# Mutations in a minibinder against Pleckstrin homology domain-containing family F member 2

The target is Pleckstrin homology domain-containing family F member 2, from Pancrustacea.

Target sequence: MVDQLVNTDIDKKRIAFVESCFGSAGLPLAVKGRVLVGEGILTKACRKKPKPRQFFLFDDIVVYGNILINKKKYNKQRVIPLEEVKLQSLEDDGQFRNGWLICTRGKSFAVYAATAKEKDDWMSHIQRCIDDLLSSSGKKTI

Starting binder sequence: QPSMSSLFISLLAEYSKNKDEDEEFGEYSAEDKKKIVERLKANAKSEEDRKQFKEFVEILDFILS

Structure prediction before any mutation:
Amino acid sequence: MVDQLVNTDIDKKRIAFVESCFGSAGLPLAVKGRVLVGEGILTKACRKKPKPRQFFLFDDIVVYGNILINKKKYNKQRVIPLEEVKLQSLEDDGQFRNGWLICTRGKSFAVYAATAKEKDDWMSHIQRCIDDLLSSSGKKTI
Amino acid sequence: QPSMSSLFISLLAEYSKNKDEDEEFGEYSAEDKKKIVERLKANAKSEEDRKQFKEFVEILDFILS
């Protein structure tokens, strides 16, 4: 019981901090049982040139936004349910390295990590969250 | 000299009906898929390119499903 209470309070505080970074324009992220798995800056492909974006991986969603003040303030929040996500690795090509696609029904975007290890870590953690989510719902992707 | 991956990203951007600079690429028709597949296939020269071509077709099918 104590360990569950401590984990719940820690998760609530971590999520509340993320919410505070998005301000009043952000959507609420606190949902009972939600866990913040990891966070970091990824370079996101855009129409003209790649741009840095702050990403937050939760056990059921990915959230990302534009960086106004690193580690403190973000805007243009996007929320992507992981149950709708498929990942696709991309090969390195010149300056575009350590990339993968995040795909949903009807939409996609590419992201690039600073290192190959970071790419592998992000993709592995995202895929584990997807697999866990689908297993709890009785679905499983291969 | 672009890789199959760079070509695919360029094609996703070219055929995207969503023209917002910061948004995800999206809103594809079945005809868009056909054109993207034809251009990917025409540029798949090595065995590795053909493997990637198959993977990207599967992703397109997922996006359009």

All structures and outcomes described here are computed predictions, not laboratory measurements.

## E21D

E21, in the binder's long loop, lies against target R47 and K48 and hydrogen-bonds to their backbone. With aspartate there, the design ranks level with the starting sequence, which remains the reference. D21 forms a salt bridge with target R78 while binder E23 loses its own, so the acids may simply trade roles.

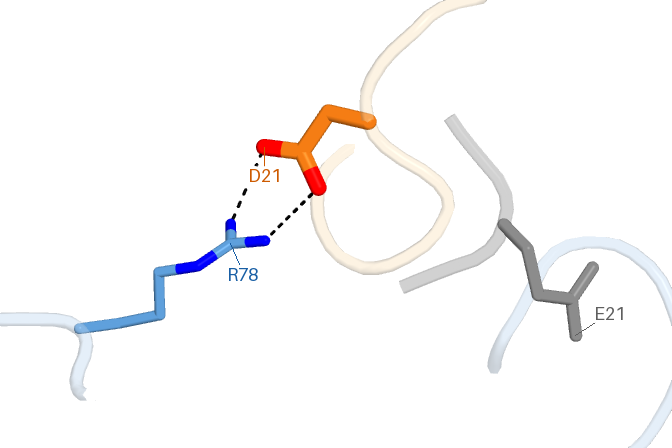
E21D beside target R78, with the old side chain gray, the new one orange and target residues blue. Only one of the repeated predictions is pictured each time, with dashes for its possible hydrogen bonds; the discussion ignores those that don't recur across predictions.

## E23I

The binder's loop residue E23 pairs with target R78. The predicted effect of isoleucine is neutral, and it is not kept. I23 rests against target A45, C46 and R47, and binder E24 gains a salt bridge to target K107, plausibly offsetting the lost one.

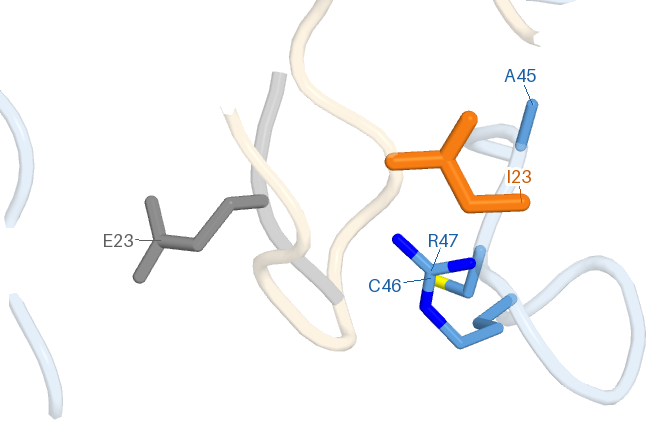
E23I with target A45, C46 and R47.

## S5K, I9M and K19E

In the binder's first helix, S5 touches target L90 and hydrogen-bonds to the E91 backbone, while I9 meets L90 and L101. Binder K19 sits in the loop near the like-charged target R47. Together the mutations bring a large predicted loss and are discarded. The binder cannot be placed reliably, so contacts offer no explanation.

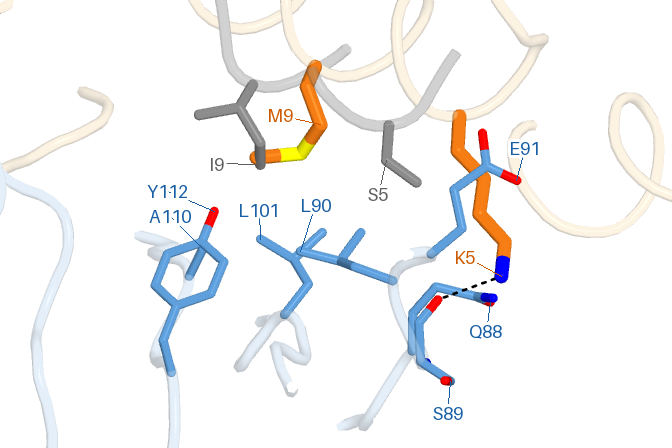
S5K and I9M with target residues including L90, E91 and L101.

## L12I, K19N and E27D

Binder L12, in the first helix, grazes target L101 and S108. In the loop, K19 is near target R47, and E27 shares a backbone hydrogen bond with target G106. The design ranks worse and is dropped. I12 and D27 keep their predecessors' contacts, and N19 brushes R47. Binder F56 loses contact with target Q88, but no single mutation can be blamed.

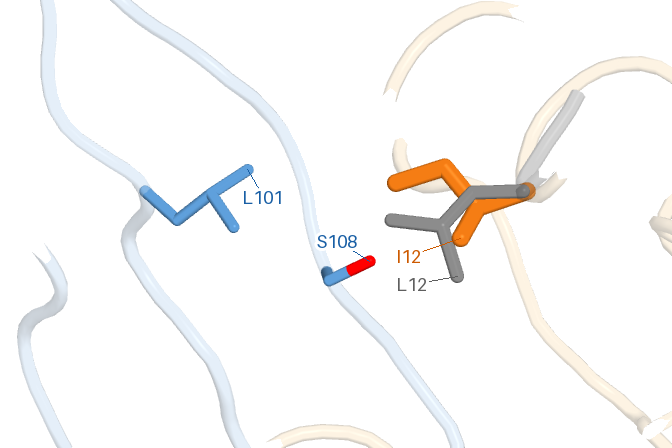
L12I with target L101 and S108.

## F56H

F56, in the binder's third helix, covers target Q88 and L90. Histidine is inferior by the score, so phenylalanine stays. H56 hydrogen-bonds to Q88 but no longer reaches L90, suggesting that a polar bond poorly replaces the larger ring's nonpolar contact.

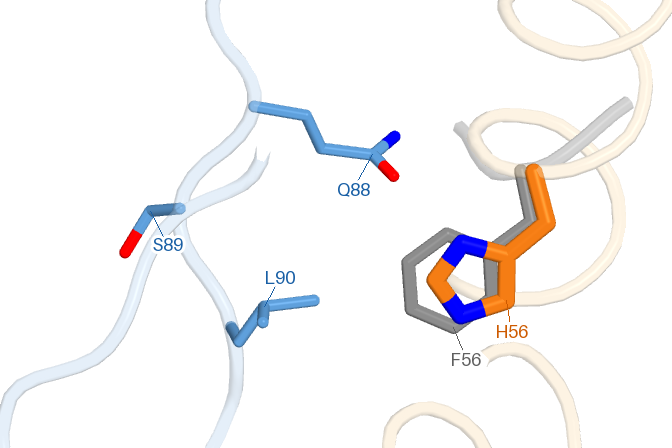
F56H with target Q88, S89 and L90.

## F56L

Leucine now replaces the same ring over target Q88 and L90. The predicted effect is negative, and the reference stands. L56 makes no lasting contact with the target. Hydrophobicity alone seems insufficient: both replacements point to a need for phenylalanine's broad nonpolar face.

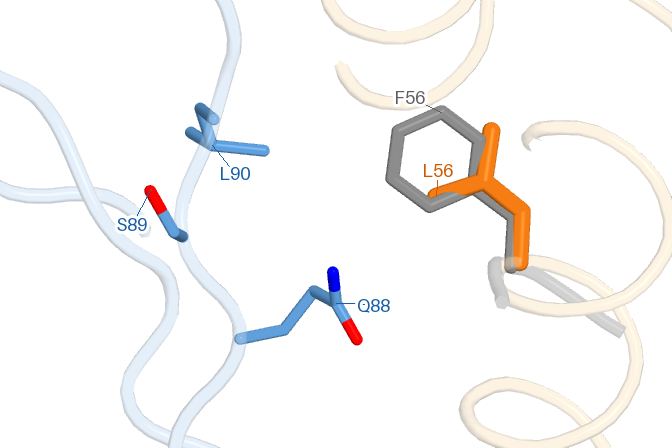
F56L with target Q88, S89 and L90.

## A13G

A13, in the binder's first helix, hydrogen-bonds to target R47 through its backbone. Glycine brings neither predicted gain nor loss and is not adopted. The bond survives, as expected for one that needs no side chain.

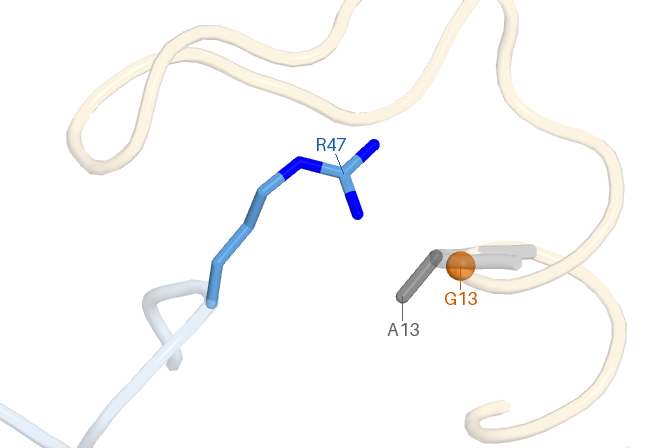
A13G with target R47.

## S5R

Binder S5, nestled against target L90 and bonded to the E91 backbone, becomes arginine. The design ranks far worse and is set aside. No reliable binding arrangement emerges. A long, charged side chain may not fit where serine approaches the target so closely, which could also apply to the earlier lysine.

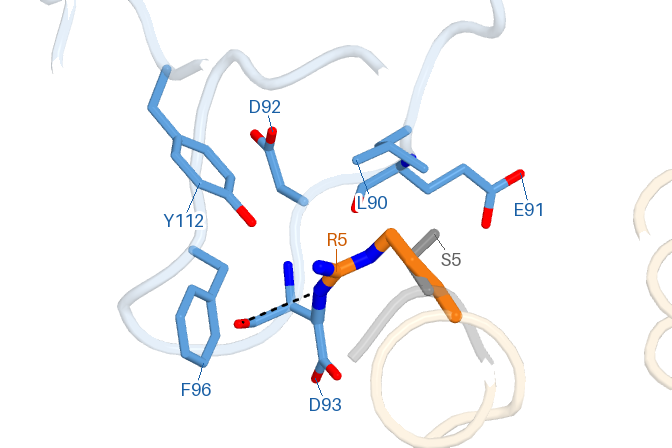
S5R with target residues including L90, E91 and D93.

## N18D, E21D and I63M

Binder loop residues N18 and E21 both contact target R47, and E21 also meets K48. I63, in the third helix, touches target C103 and G106. The combination is equivalent by the score and is not retained. D18 and D21 both pair with target K107, D21 also reaches R78, and M63 shifts from C103 toward K107 and S108. Binder D22 loses its salt bridges to target K51 and R53, so gains and losses may cancel.

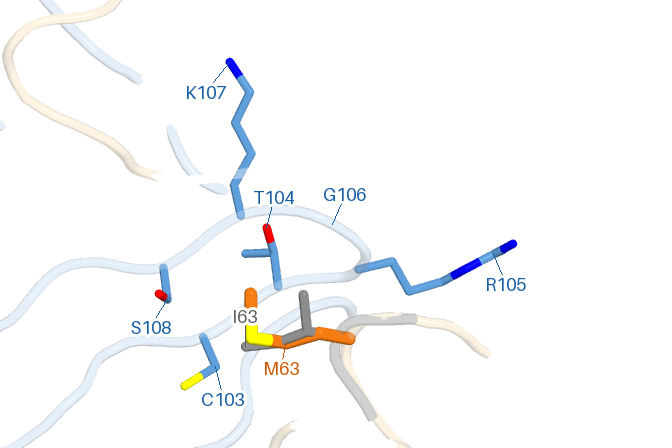
I63M with the target segment from C103 to S108.

## I59Q

I59, in the binder's third helix, sits against target K86, Q88 and C103. Glutamine gives a predicted loss, and isoleucine stays. Q59 hydrogen-bonds to the target's L87 backbone and still touches Q88 and C103, but leaves K86. A branched hydrocarbon probably suits this surface better than an amide, which must shed water to bind.

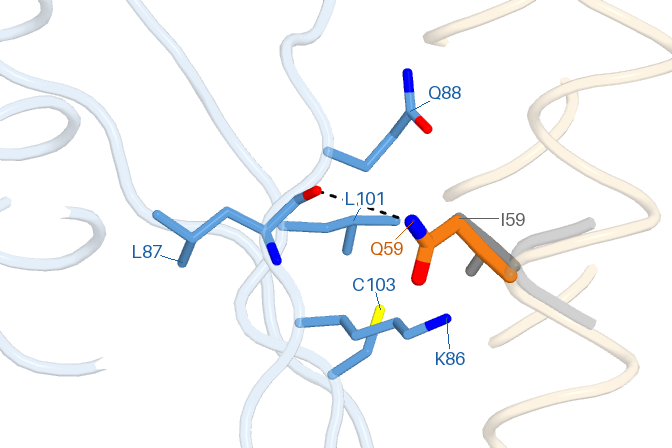
I59Q with target K86, L87, Q88, L101 and C103.

## S6R, I9V and E27G

In the binder's first helix, S6 hydrogen-bonds to target D93, and I9 touches L90 and L101. Binder E27 has its backbone bond to target G106. This design is superior by the score and becomes the reference. R6 lies along target D93 and F96, V9 meets L90 and A110, and G27 only skims G106. Wider coverage by the helix or a freer loop could explain the gain, but the three contributions cannot be separated.

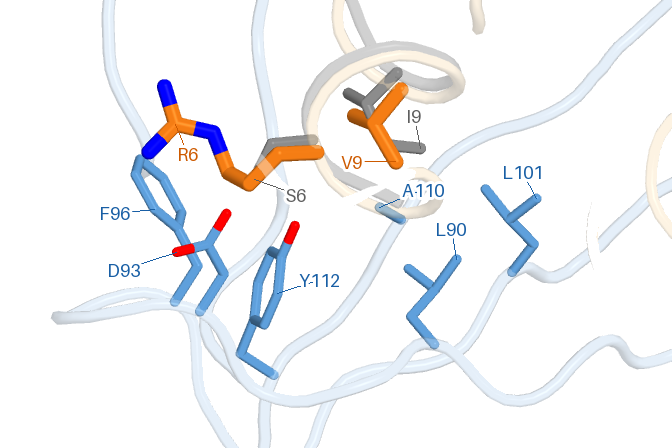
S6R and I9V with target residues including L90, D93, F96 and A110.

## S5R alongside R6, V9 and G27

In this reference, binder S5 touches target L90 and E91 and retains its bond to the E91 backbone. The predicted effect of arginine is strongly negative, and serine stays. R5 forms a salt bridge with E91, but the backbone bond disappears, and binder S3 loses contacts with target E91 and D93. The bulky residue apparently dislodges the binder's N-terminus, at a cost that charge pairing does not repay.

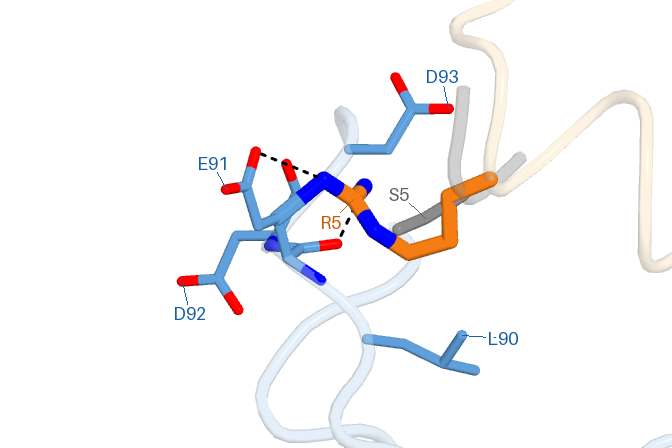
S5R with target L90, E91, D92 and D93.

## E24G

Binder loop residue E24 hydrogen-bonds to target Y64 and leans on K107 and F109. The glycine design ranks better and takes over as the reference. G24 makes only glancing contact with target K44, S108 and F109, while binder E23 gains a salt bridge to K107. Glycine may let the loop settle more comfortably, or spare it a partly buried charge, though the contacts alone do not decide this.

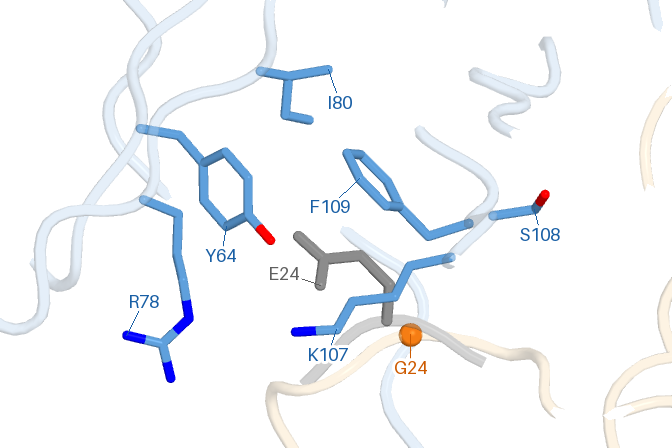
E24G with target residues including Y64, K107, S108 and F109.

## K19R

Binder K19 now only brushes target R47. Arginine leaves the ranking essentially unchanged and is not carried forward. R19 presses against R47, and binder E21 regains a backbone bond to it, but repulsion between the arginines may offset these contacts.

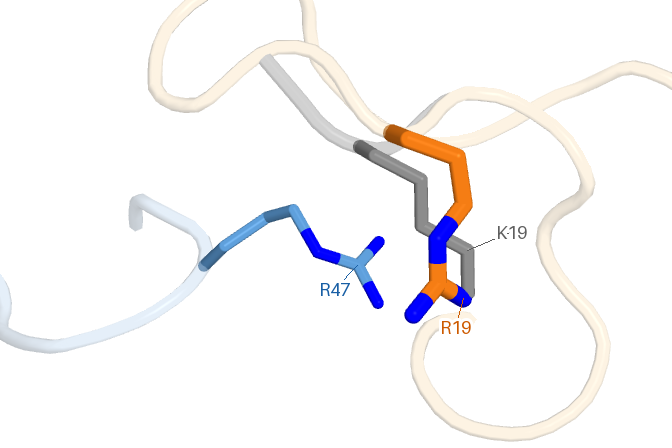
K19R with target R47.

## Q52R

Q52, in the binder's third helix, hydrogen-bonds to target E91. The arginine design ties by the score, so glutamine remains. R52 forms a salt bridge with E91, which, if exposed to water, may be worth little more than the original bond.

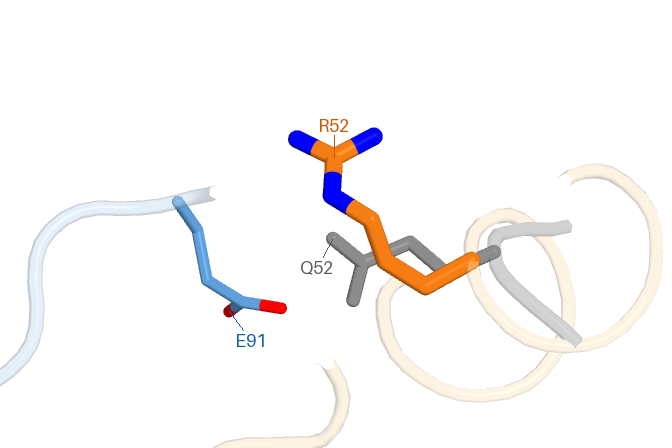
Q52R with target E91.

## R6M

Binder R6 rests on target D93 and F96 and hydrogen-bonds to Y112. Methionine has a neutral predicted effect, and arginine is kept. M6 preserves the D93 and F96 contacts without the Y112 bond, suggesting that neither the charge nor that bond is essential.

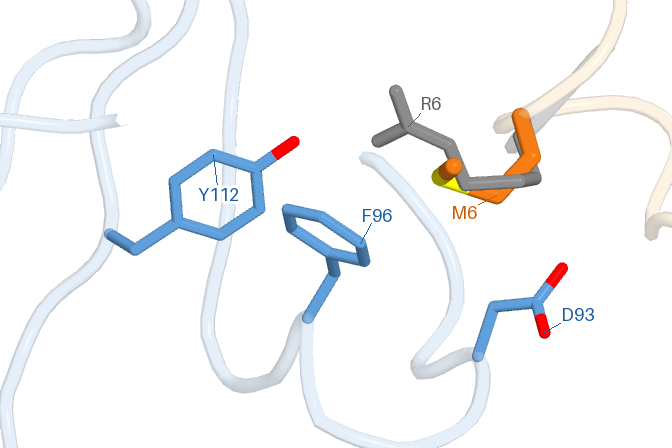
R6M with target D93, F96 and Y112.

## The final design

The best design carries S6R, I9V, E24G and E27G. It ranks far better than the start, and its interface is predicted with confidence.

Final binder sequence: QPSMSRLFVSLLAEYSKNKDEDEGFGGYSAEDKKKIVERLKANAKSEEDRKQFKEFVEILDFILS

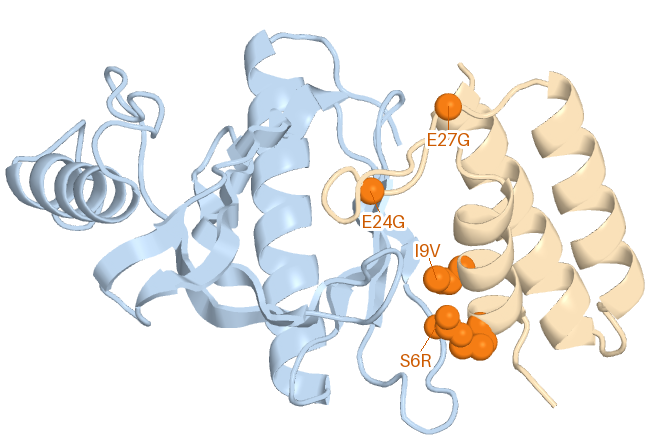
The whole final complex, with the target pale blue, the binder pale orange and side chains that differ from the start as orange spheres.

## What the target wants from a binder

The predictions favor nonpolar side chains on the target's strands and their edges. Binder F8, V9 and L12 cover target L90 and L101, while F56, I59, F62 and I63 cover K86, Q88 and C103. Position 56 prefers phenylalanine to histidine or leucine, and position 59 prefers isoleucine to glutamine, even though the polar replacements add hydrogen bonds.

Binder position 5 is best left as a small serine bonded to the target's E91 backbone. Arginine should be avoided there, and lysine is suspect. At position 6, long arginine and methionine side chains serve equally against target D93 and F96.

In the loop, binder E21, D22 and E23 supply negative charge to the target's basic K51, R53, K76, R78 and K107, although individual pairings appear interchangeable. Glycine is favored over glutamate at binder position 24, whereas G27, like V9, has support only in combination. A new salt bridge alone is no assurance of stronger predicted binding.